Nanobody substitutions against a ribonuclease P protein

A phenylalanine at the end of a helix, beside a run of β-strands, marks the binding site on our target, the ribonuclease P protein component from Bacteroidales. The structures and binding effects described here may be plausible, but all are computed and none is measured.

Target sequence: MANTLHKSERLDKKKVIEKMFSGGSRSFSVFPLRVVYLPVEEMEAPASILISVSKRRFKRAVKRNRVKRQIREAYRMNKHELLHVLEEKQCRLAIAFIYLSDQLVASSLVEERIKTALARIAENL

Starting nanobody: QLQLVESGGGLVQAGGSMRLSCAASRNVEDYPMGWHRQAPGKQRELVAKIFYHFTSYADSVKGRFTISRDNTKNTVYLQMNSLKVEDTAVYYCAATDGETGKTYWGQGTQVTVSS

The two are predicted to dock like this:
Amino acid sequence: MANTLHKSERLDKKKVIEKMFSGGSRSFSVFPLRVVYLPVEEMEAPASILISVSKRRFKRAVKRNRVKRQIREAYRMNKHELLHVLEEKQCRLAIAFIYLSDQLVASSLVEERIKTALARIAENL
Amino acid sequence: QLQLVESGGGLVQAGGSMRLSCAASRNVEDYPMGWHRQAPGKQRELVAKIFYHFTSYADSVKGRFTISRDNTKNTVYLQMNSLKVEDTAVYYCAATDGETGKTYWGQGTQVTVSS
Repeated sequence: MANTLHKSERLDKKKVIEKMFSGGSRSFSVFPLRVVYLPVEEMEAPASILISVSKRRFKRAVKRNRVKRQIREAYRMNKHELLHVLEEKQCRLAIAFIYLSDQLVASSLVEERIKTALARIAENL
Repeated sequence: QLQLVESGGGLVQAGGSMRLSCAASRNVEDYPMGWHRQAPGKQRELVAKIFYHFTSYADSVKGRFTISRDNTKNTVYLQMNSLKVEDTAVYYCAATDGETGKTYWGQGTQVTVSS
């Protein structure tokens, strides 16, 4: 199974993003992440992701992009069980990862927390 | 159990400003929160929402109202500028538990805009 992250897996539809943060979604925290997810009716991929790192957390873009890369890489490497469950249940999911820490953390911690978050989403589908 | 208490309402002249506050009984940092309003004889409508750094506004209040929060005080604010008579309503604070989907409501605070 390929560990790529195609364009169709990037959440960029404005209406979906607005709905996700307007109270129609489910969410939970696995520090340093807040995870928000919303079923959608039509989407090319089984899941699409958005990664948000606030300027309030890091003023410098290089730090924000480093965190985004850590999260994207962890998702890319660990998404396959969730995607399998989504296909089995014939559902599509928009997912947002919000970074909650004022500090950078090790990539291994990010990966561990992404694994936990994805398993928790899959269990609640 | 989560309790929400609104304050800051009252009478204000058209064109004026007012700030509403919503105090939560415990930490609500992870809760999507918002303000709704209900004018006499009308349905309750969404005014503004905040969840972390994400905000959204009803079209009728964009550019005039600003939602914000202070997590150290467990409080959400609605700054209302350039008030119009049509903004007259009872304003309600809401918080949603993202894990359960349950929405908690405050008792409301009256805002009356006179011409």

Numbering runs sequentially along each chain, with no antibody scheme, which makes that phenylalanine target Phe21. Each mutant is built on the template, the best design so far, and compared with it.

1. F54N is predicted to be strongly unfavorable. In the template, Phe54 of the nanobody's CDR2 loop rests against target Phe21. With asparagine, the complex cannot be modelled reliably, so its contacts are unknown. A small polar amide is probably a poor stand-in for an aromatic ring, and Phe54 stays.

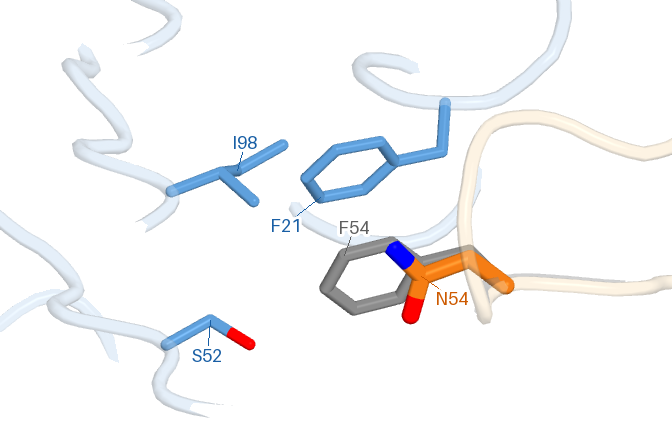
F54N laid onto the template's pose, with the old side chain gray, the new one orange, and target Phe21, Ser52 and Ile98 blue. Only one of the repeated predictions is pictured each time, with dashes for its possible hydrogen bonds; the text goes by what most predictions agree on, which may be fewer bonds.

2. Here P32F greatly raises predicted binding. Pro32, in CDR1, makes no consistent contact, whereas phenylalanine reaches target Phe21, Gly23 and Ser27. Nanobody Phe51 also gains contact with target Ile98. The ring appears to cover surface that proline leaves unused, and this mutant becomes the template.

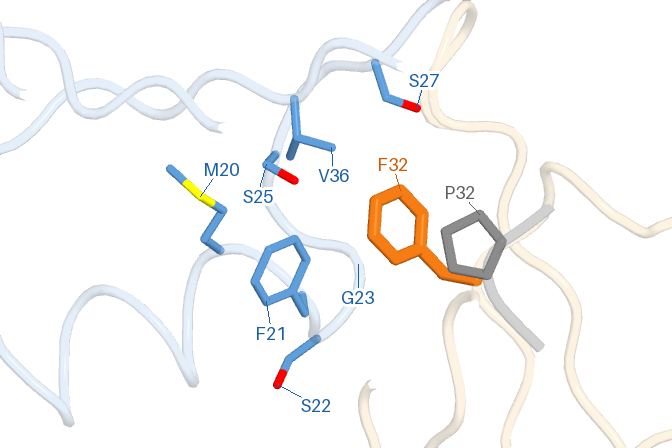
P32F with target Phe21, Gly23, Ser27 and their neighbors.

3. Binding to the target under H53D is predicted to improve. In CDR2, His53 hydrogen-bonds to target Ser52 and touches Ser54, while aspartate hydrogen-bonds to Ser54 instead. The flanking nanobody residues Tyr52 and Phe54 gain contact with target Ile98 and Leu50, respectively. A compact hydrogen-bond acceptor may let both rings settle better. H53D is carried forward.

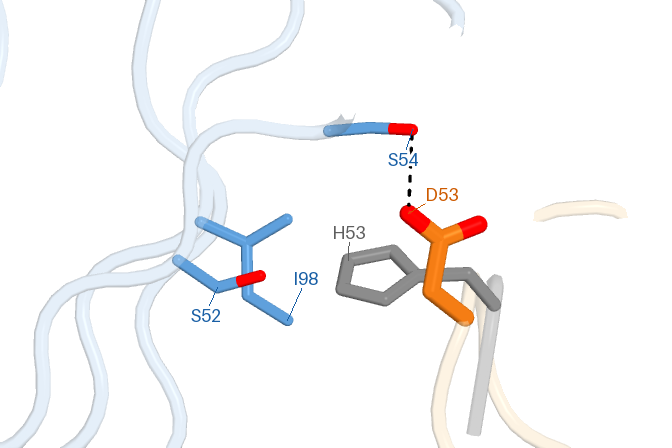
H53D with target Ser52, Ser54 and Ile98.

4. F51I has a strongly unfavorable computed effect. Phe51 of CDR2 spans target Phe21, Val36 and Ile98, but isoleucine reaches only Phe21. Nanobody Asp30 also loses its packing and salt bridge with target Arg34. Hydrophobicity alone seems insufficient here without the breadth of a ring, and the template is unchanged.

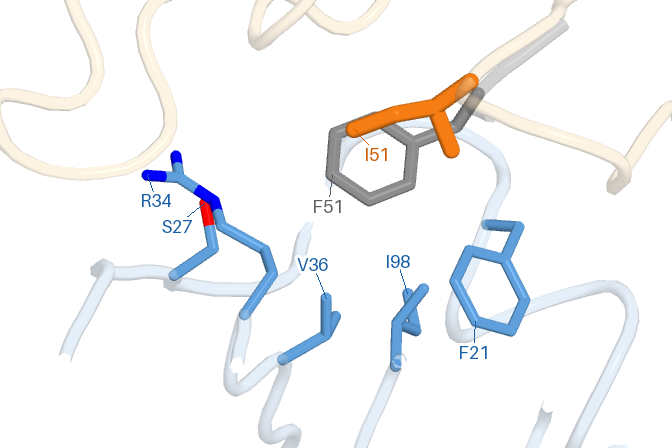
F51I with target Phe21, Arg34, Val36 and Ile98.

5. Here G98D sharply lowers predicted binding. Gly98, in CDR3, pairs its backbone with that of target Ser27 and makes another backbone hydrogen bond to target Arg26. The mutant yields no dependable structure of the complex. Such a close approach may leave little room for a side chain, and glycine stays.

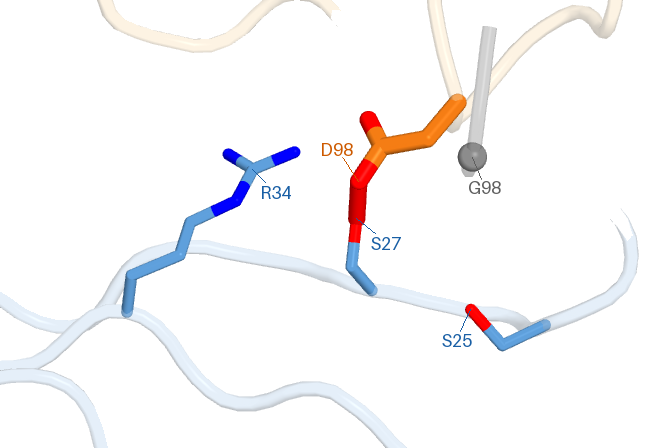
G98D with target Ser25, Ser27 and Arg34.

6. Modelled binding under F54I is severely impaired. In the current template, Phe54 touches target Ile17, Phe21, Leu50, Ser52 and Ile98. Isoleucine keeps Ile17 and Ile98 and adds Met20, but loses the rest. Contacts also rearrange around nanobody Phe32 and Lys49, and Asp30 loses its backbone hydrogen bond to target Arg34. The branched side chain apparently fits this patch poorly, and it is not kept.

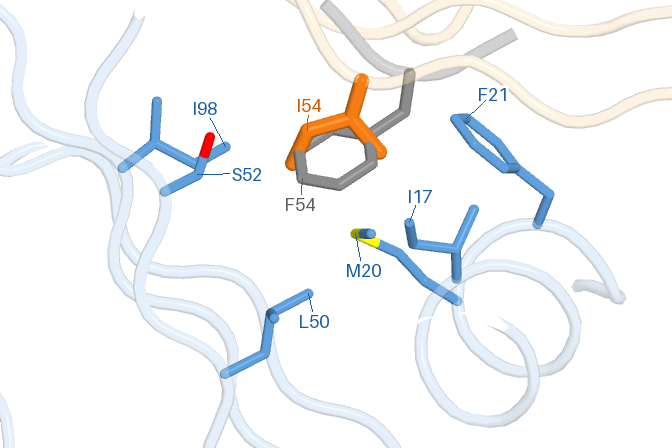
F54I with target Ile17, Met20, Phe21, Leu50, Ser52 and Ile98.

7. D30Q has essentially no predicted effect. Asp30, in CDR1, forms a salt bridge with target Arg34. Glutamine trades this for hydrogen bonds to target Ser29 and Arg34, retaining the packing and the backbone hydrogen bond. These neutral bonds may offset the lost charge pair. The template keeps Asp30.

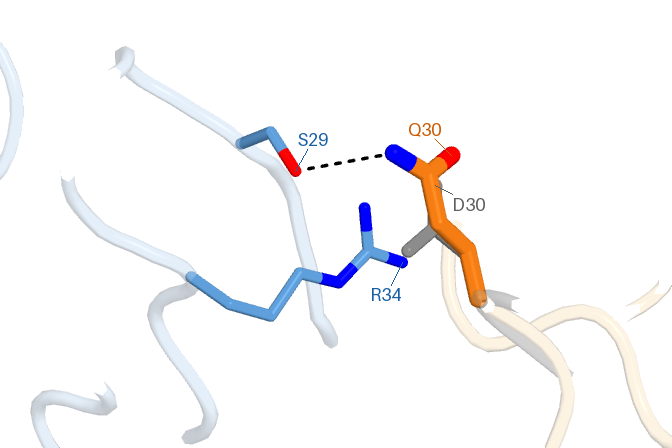
D30Q with target Ser29 and Arg34.

8. Here D30E keeps predicted binding about steady. Glutamate reproduces aspartate's salt bridge, packing and backbone hydrogen bond with target Arg34, despite its extra methylene. Together with D30Q, this suggests some freedom in both length and charge. Again Asp30 stays.

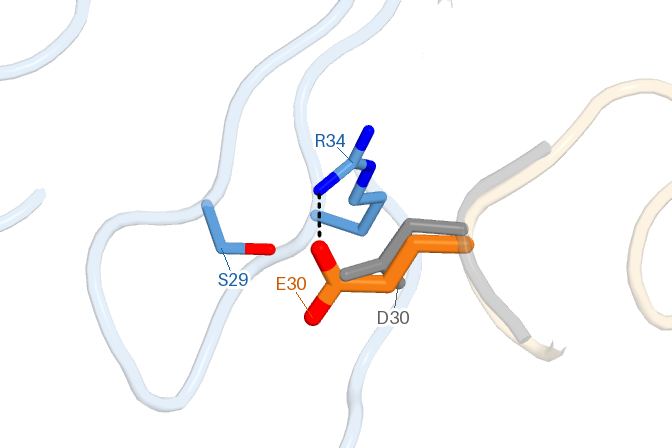
D30E with target Ser29 and Arg34.

9. Binding under F32G is predicted to be greatly impaired. Nanobody Phe32 lies against target Phe21, Gly23 and Ser27, while glycine makes no lasting contact. Like the original proline, it seems to leave this surface uncovered, which points to the ring itself as the useful feature. Phe32 is retained.

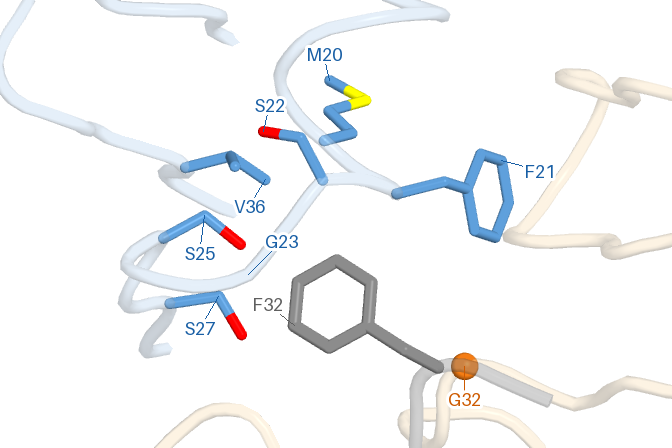
F32G with target Phe21, Gly23, Ser27 and their neighbors.

10. K49Q is computed to be favorable. Lys49, in CDR2, both touches and hydrogen-bonds to target Ser22, and glutamine keeps only the packing. Meanwhile, nanobody Phe32 gains contact with target Ser25 and Val36. The contacts at position 49 do not explain the gain, which may be indirect. This mutant becomes the template.

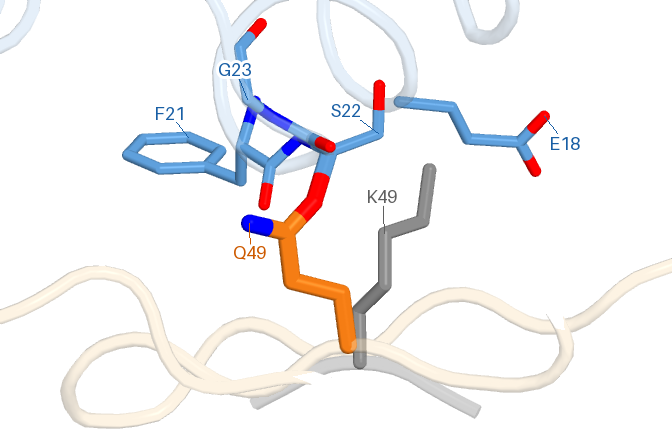
K49Q with target Glu18, Phe21, Ser22 and Gly23.

11. Here G98T greatly lowers expected binding. Threonine preserves glycine's backbone pairing with target Ser27 and adds hydrogen bonds to target Ser27 and Arg34. However, nanobody Phe32 loses contact with target Ser27 and Val36. As with G98D, crowding is a plausible cause, and extra hydrogen bonds need not repay disturbed packing. Gly98 stays.

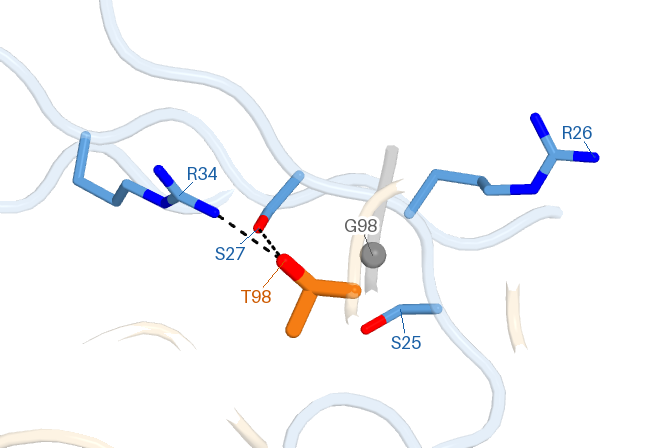
G98T with target Ser25, Arg26, Ser27 and Arg34.

12. Predicted binding under Y52D is severely impaired. Tyr52, in CDR2, lies across target Arg34, Ile98 and Leu100. Aspartate keeps only Ile98 and forms a salt bridge with target Arg56. Elsewhere, nanobody Ser56 gains contacts with target Phe21 and Ser22, while Phe32 loses target Ser25. The new interactions apparently cannot replace the ring's packing, and Tyr52 remains.

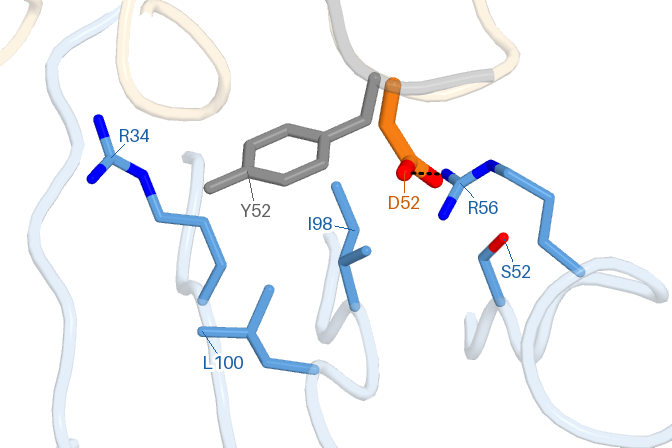
Y52D with target Arg34, Arg56, Ile98 and Leu100.

13. F32H is predicted to be unfavorable. Phe32 now contacts target Phe21, Ser25, Ser27 and Val36. Histidine sits against target Phe21, Ser22 and Gly23, and hydrogen-bonds to Ser27 and the Phe21 backbone. The setback is milder than with glycine, suggesting that a polar ring does part of phenylalanine's job. The template is unchanged.

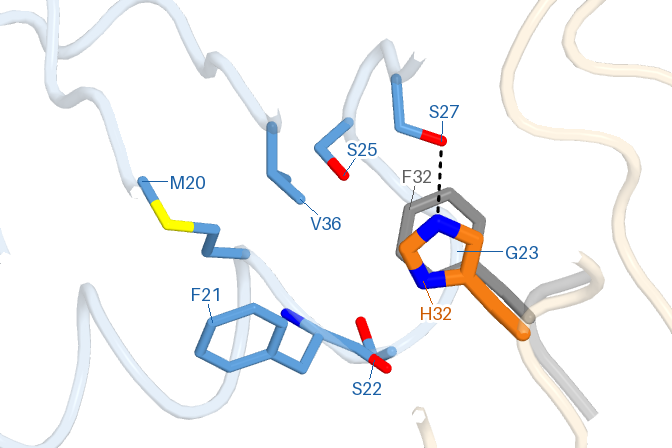
F32H with target Phe21, Ser22, Gly23, Ser25, Ser27 and Val36.

14. Here S56Y raises modelled binding. Ser56, in CDR2, touches target Glu18, and tyrosine extends that contact to Ser22. Nanobody framework residue Lys62 gains a salt bridge with target Glu18, although Phe32 loses target Ser25 and Val36, and Gln49 loses target Ser22. Broader coverage and the new charge pair may outweigh those losses. S56Y joins the template.

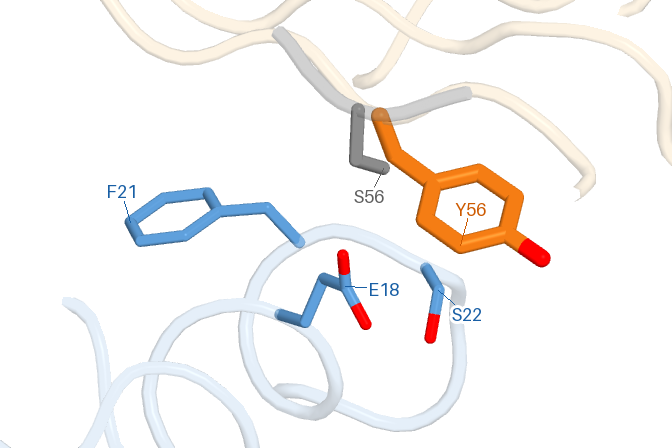
S56Y with target Glu18, Phe21 and Ser22.

15. Binding under Y52Q is expected to be greatly impaired. Of tyrosine's target partners, Arg34, Ile98 and Leu100, glutamine retains only Ile98. Nanobody Phe32 also loses target Phe21. Since neutral and acidic replacements both fare badly, the missing ring is a likelier cause than charge. Tyr52 stays.

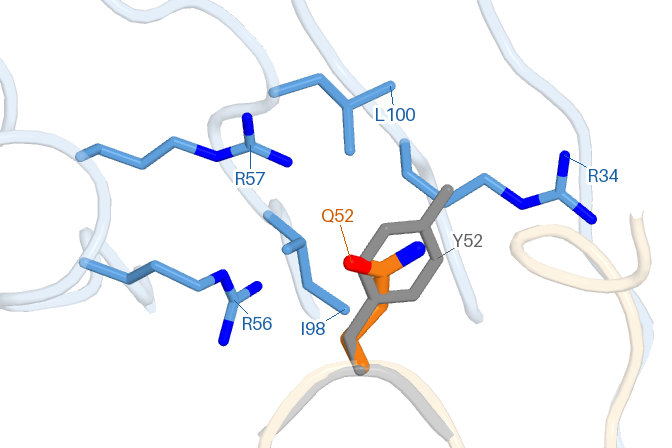
Y52Q with target Arg34, Ile98, Leu100 and nearby arginines.

16. F54I, repeated on the current template, is predicted to be strongly unfavorable. Isoleucine holds target Phe21 and Ile98 but gives up phenylalanine's contacts with Ile17, Leu50 and Ser52. Nanobody Phe32 regains target Val36, evidently too little to compensate. In both backgrounds isoleucine covers less of the patch, and Phe54 is kept.

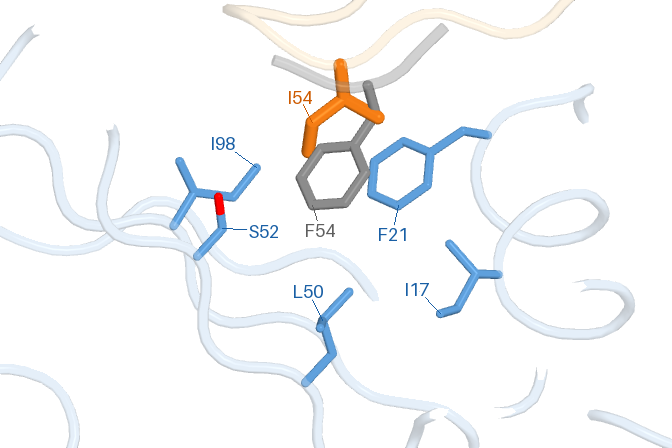
F54I with target Ile17, Phe21, Leu50, Ser52 and Ile98.

The best design overall is P32F+K49Q+H53D+S56Y. It is predicted to bind far better than the starting nanobody, and its interface is modelled with confidence.

Final nanobody: QLQLVESGGGLVQAGGSMRLSCAASRNVEDYFMGWHRQAPGKQRELVAQIFYDFTYYADSVKGRFTISRDNTKNTVYLQMNSLKVEDTAVYYCAATDGETGKTYWGQGTQVTVSS

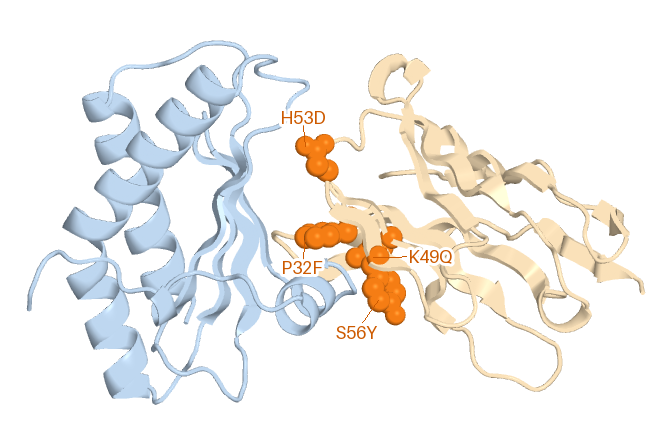
The final complex, with the target pale blue, the nanobody pale orange and the side chains of P32F+K49Q+H53D+S56Y as orange spheres.

Against this target, the predictions favor aromatic side chains covering Phe21 and the adjoining strands. Nanobody Phe32, Phe51 and Phe54 all meet that phenylalanine, while Tyr52 covers target Arg34, Ile98 and Leu100. They also favor glycine at nanobody position 98, which joins Glu99 in backbone pairing with target Ser27. Glu99 forms a salt bridge with target Arg120 too, though no mutant tests its importance.

Around this core, the preferred nanobody residues are glutamine at 49, now hydrogen-bonded to the backbone of target Phe21, aspartate at 53 beside target Ser54, and tyrosine at 56 against target Glu18 and Ser22. Position 30 accepts aspartate, glutamate or glutamine opposite target Arg34. The predictions argue against adding a side chain at 98 or replacing the core rings with smaller or more polar groups, even when the exchange offers a new hydrogen bond or salt bridge.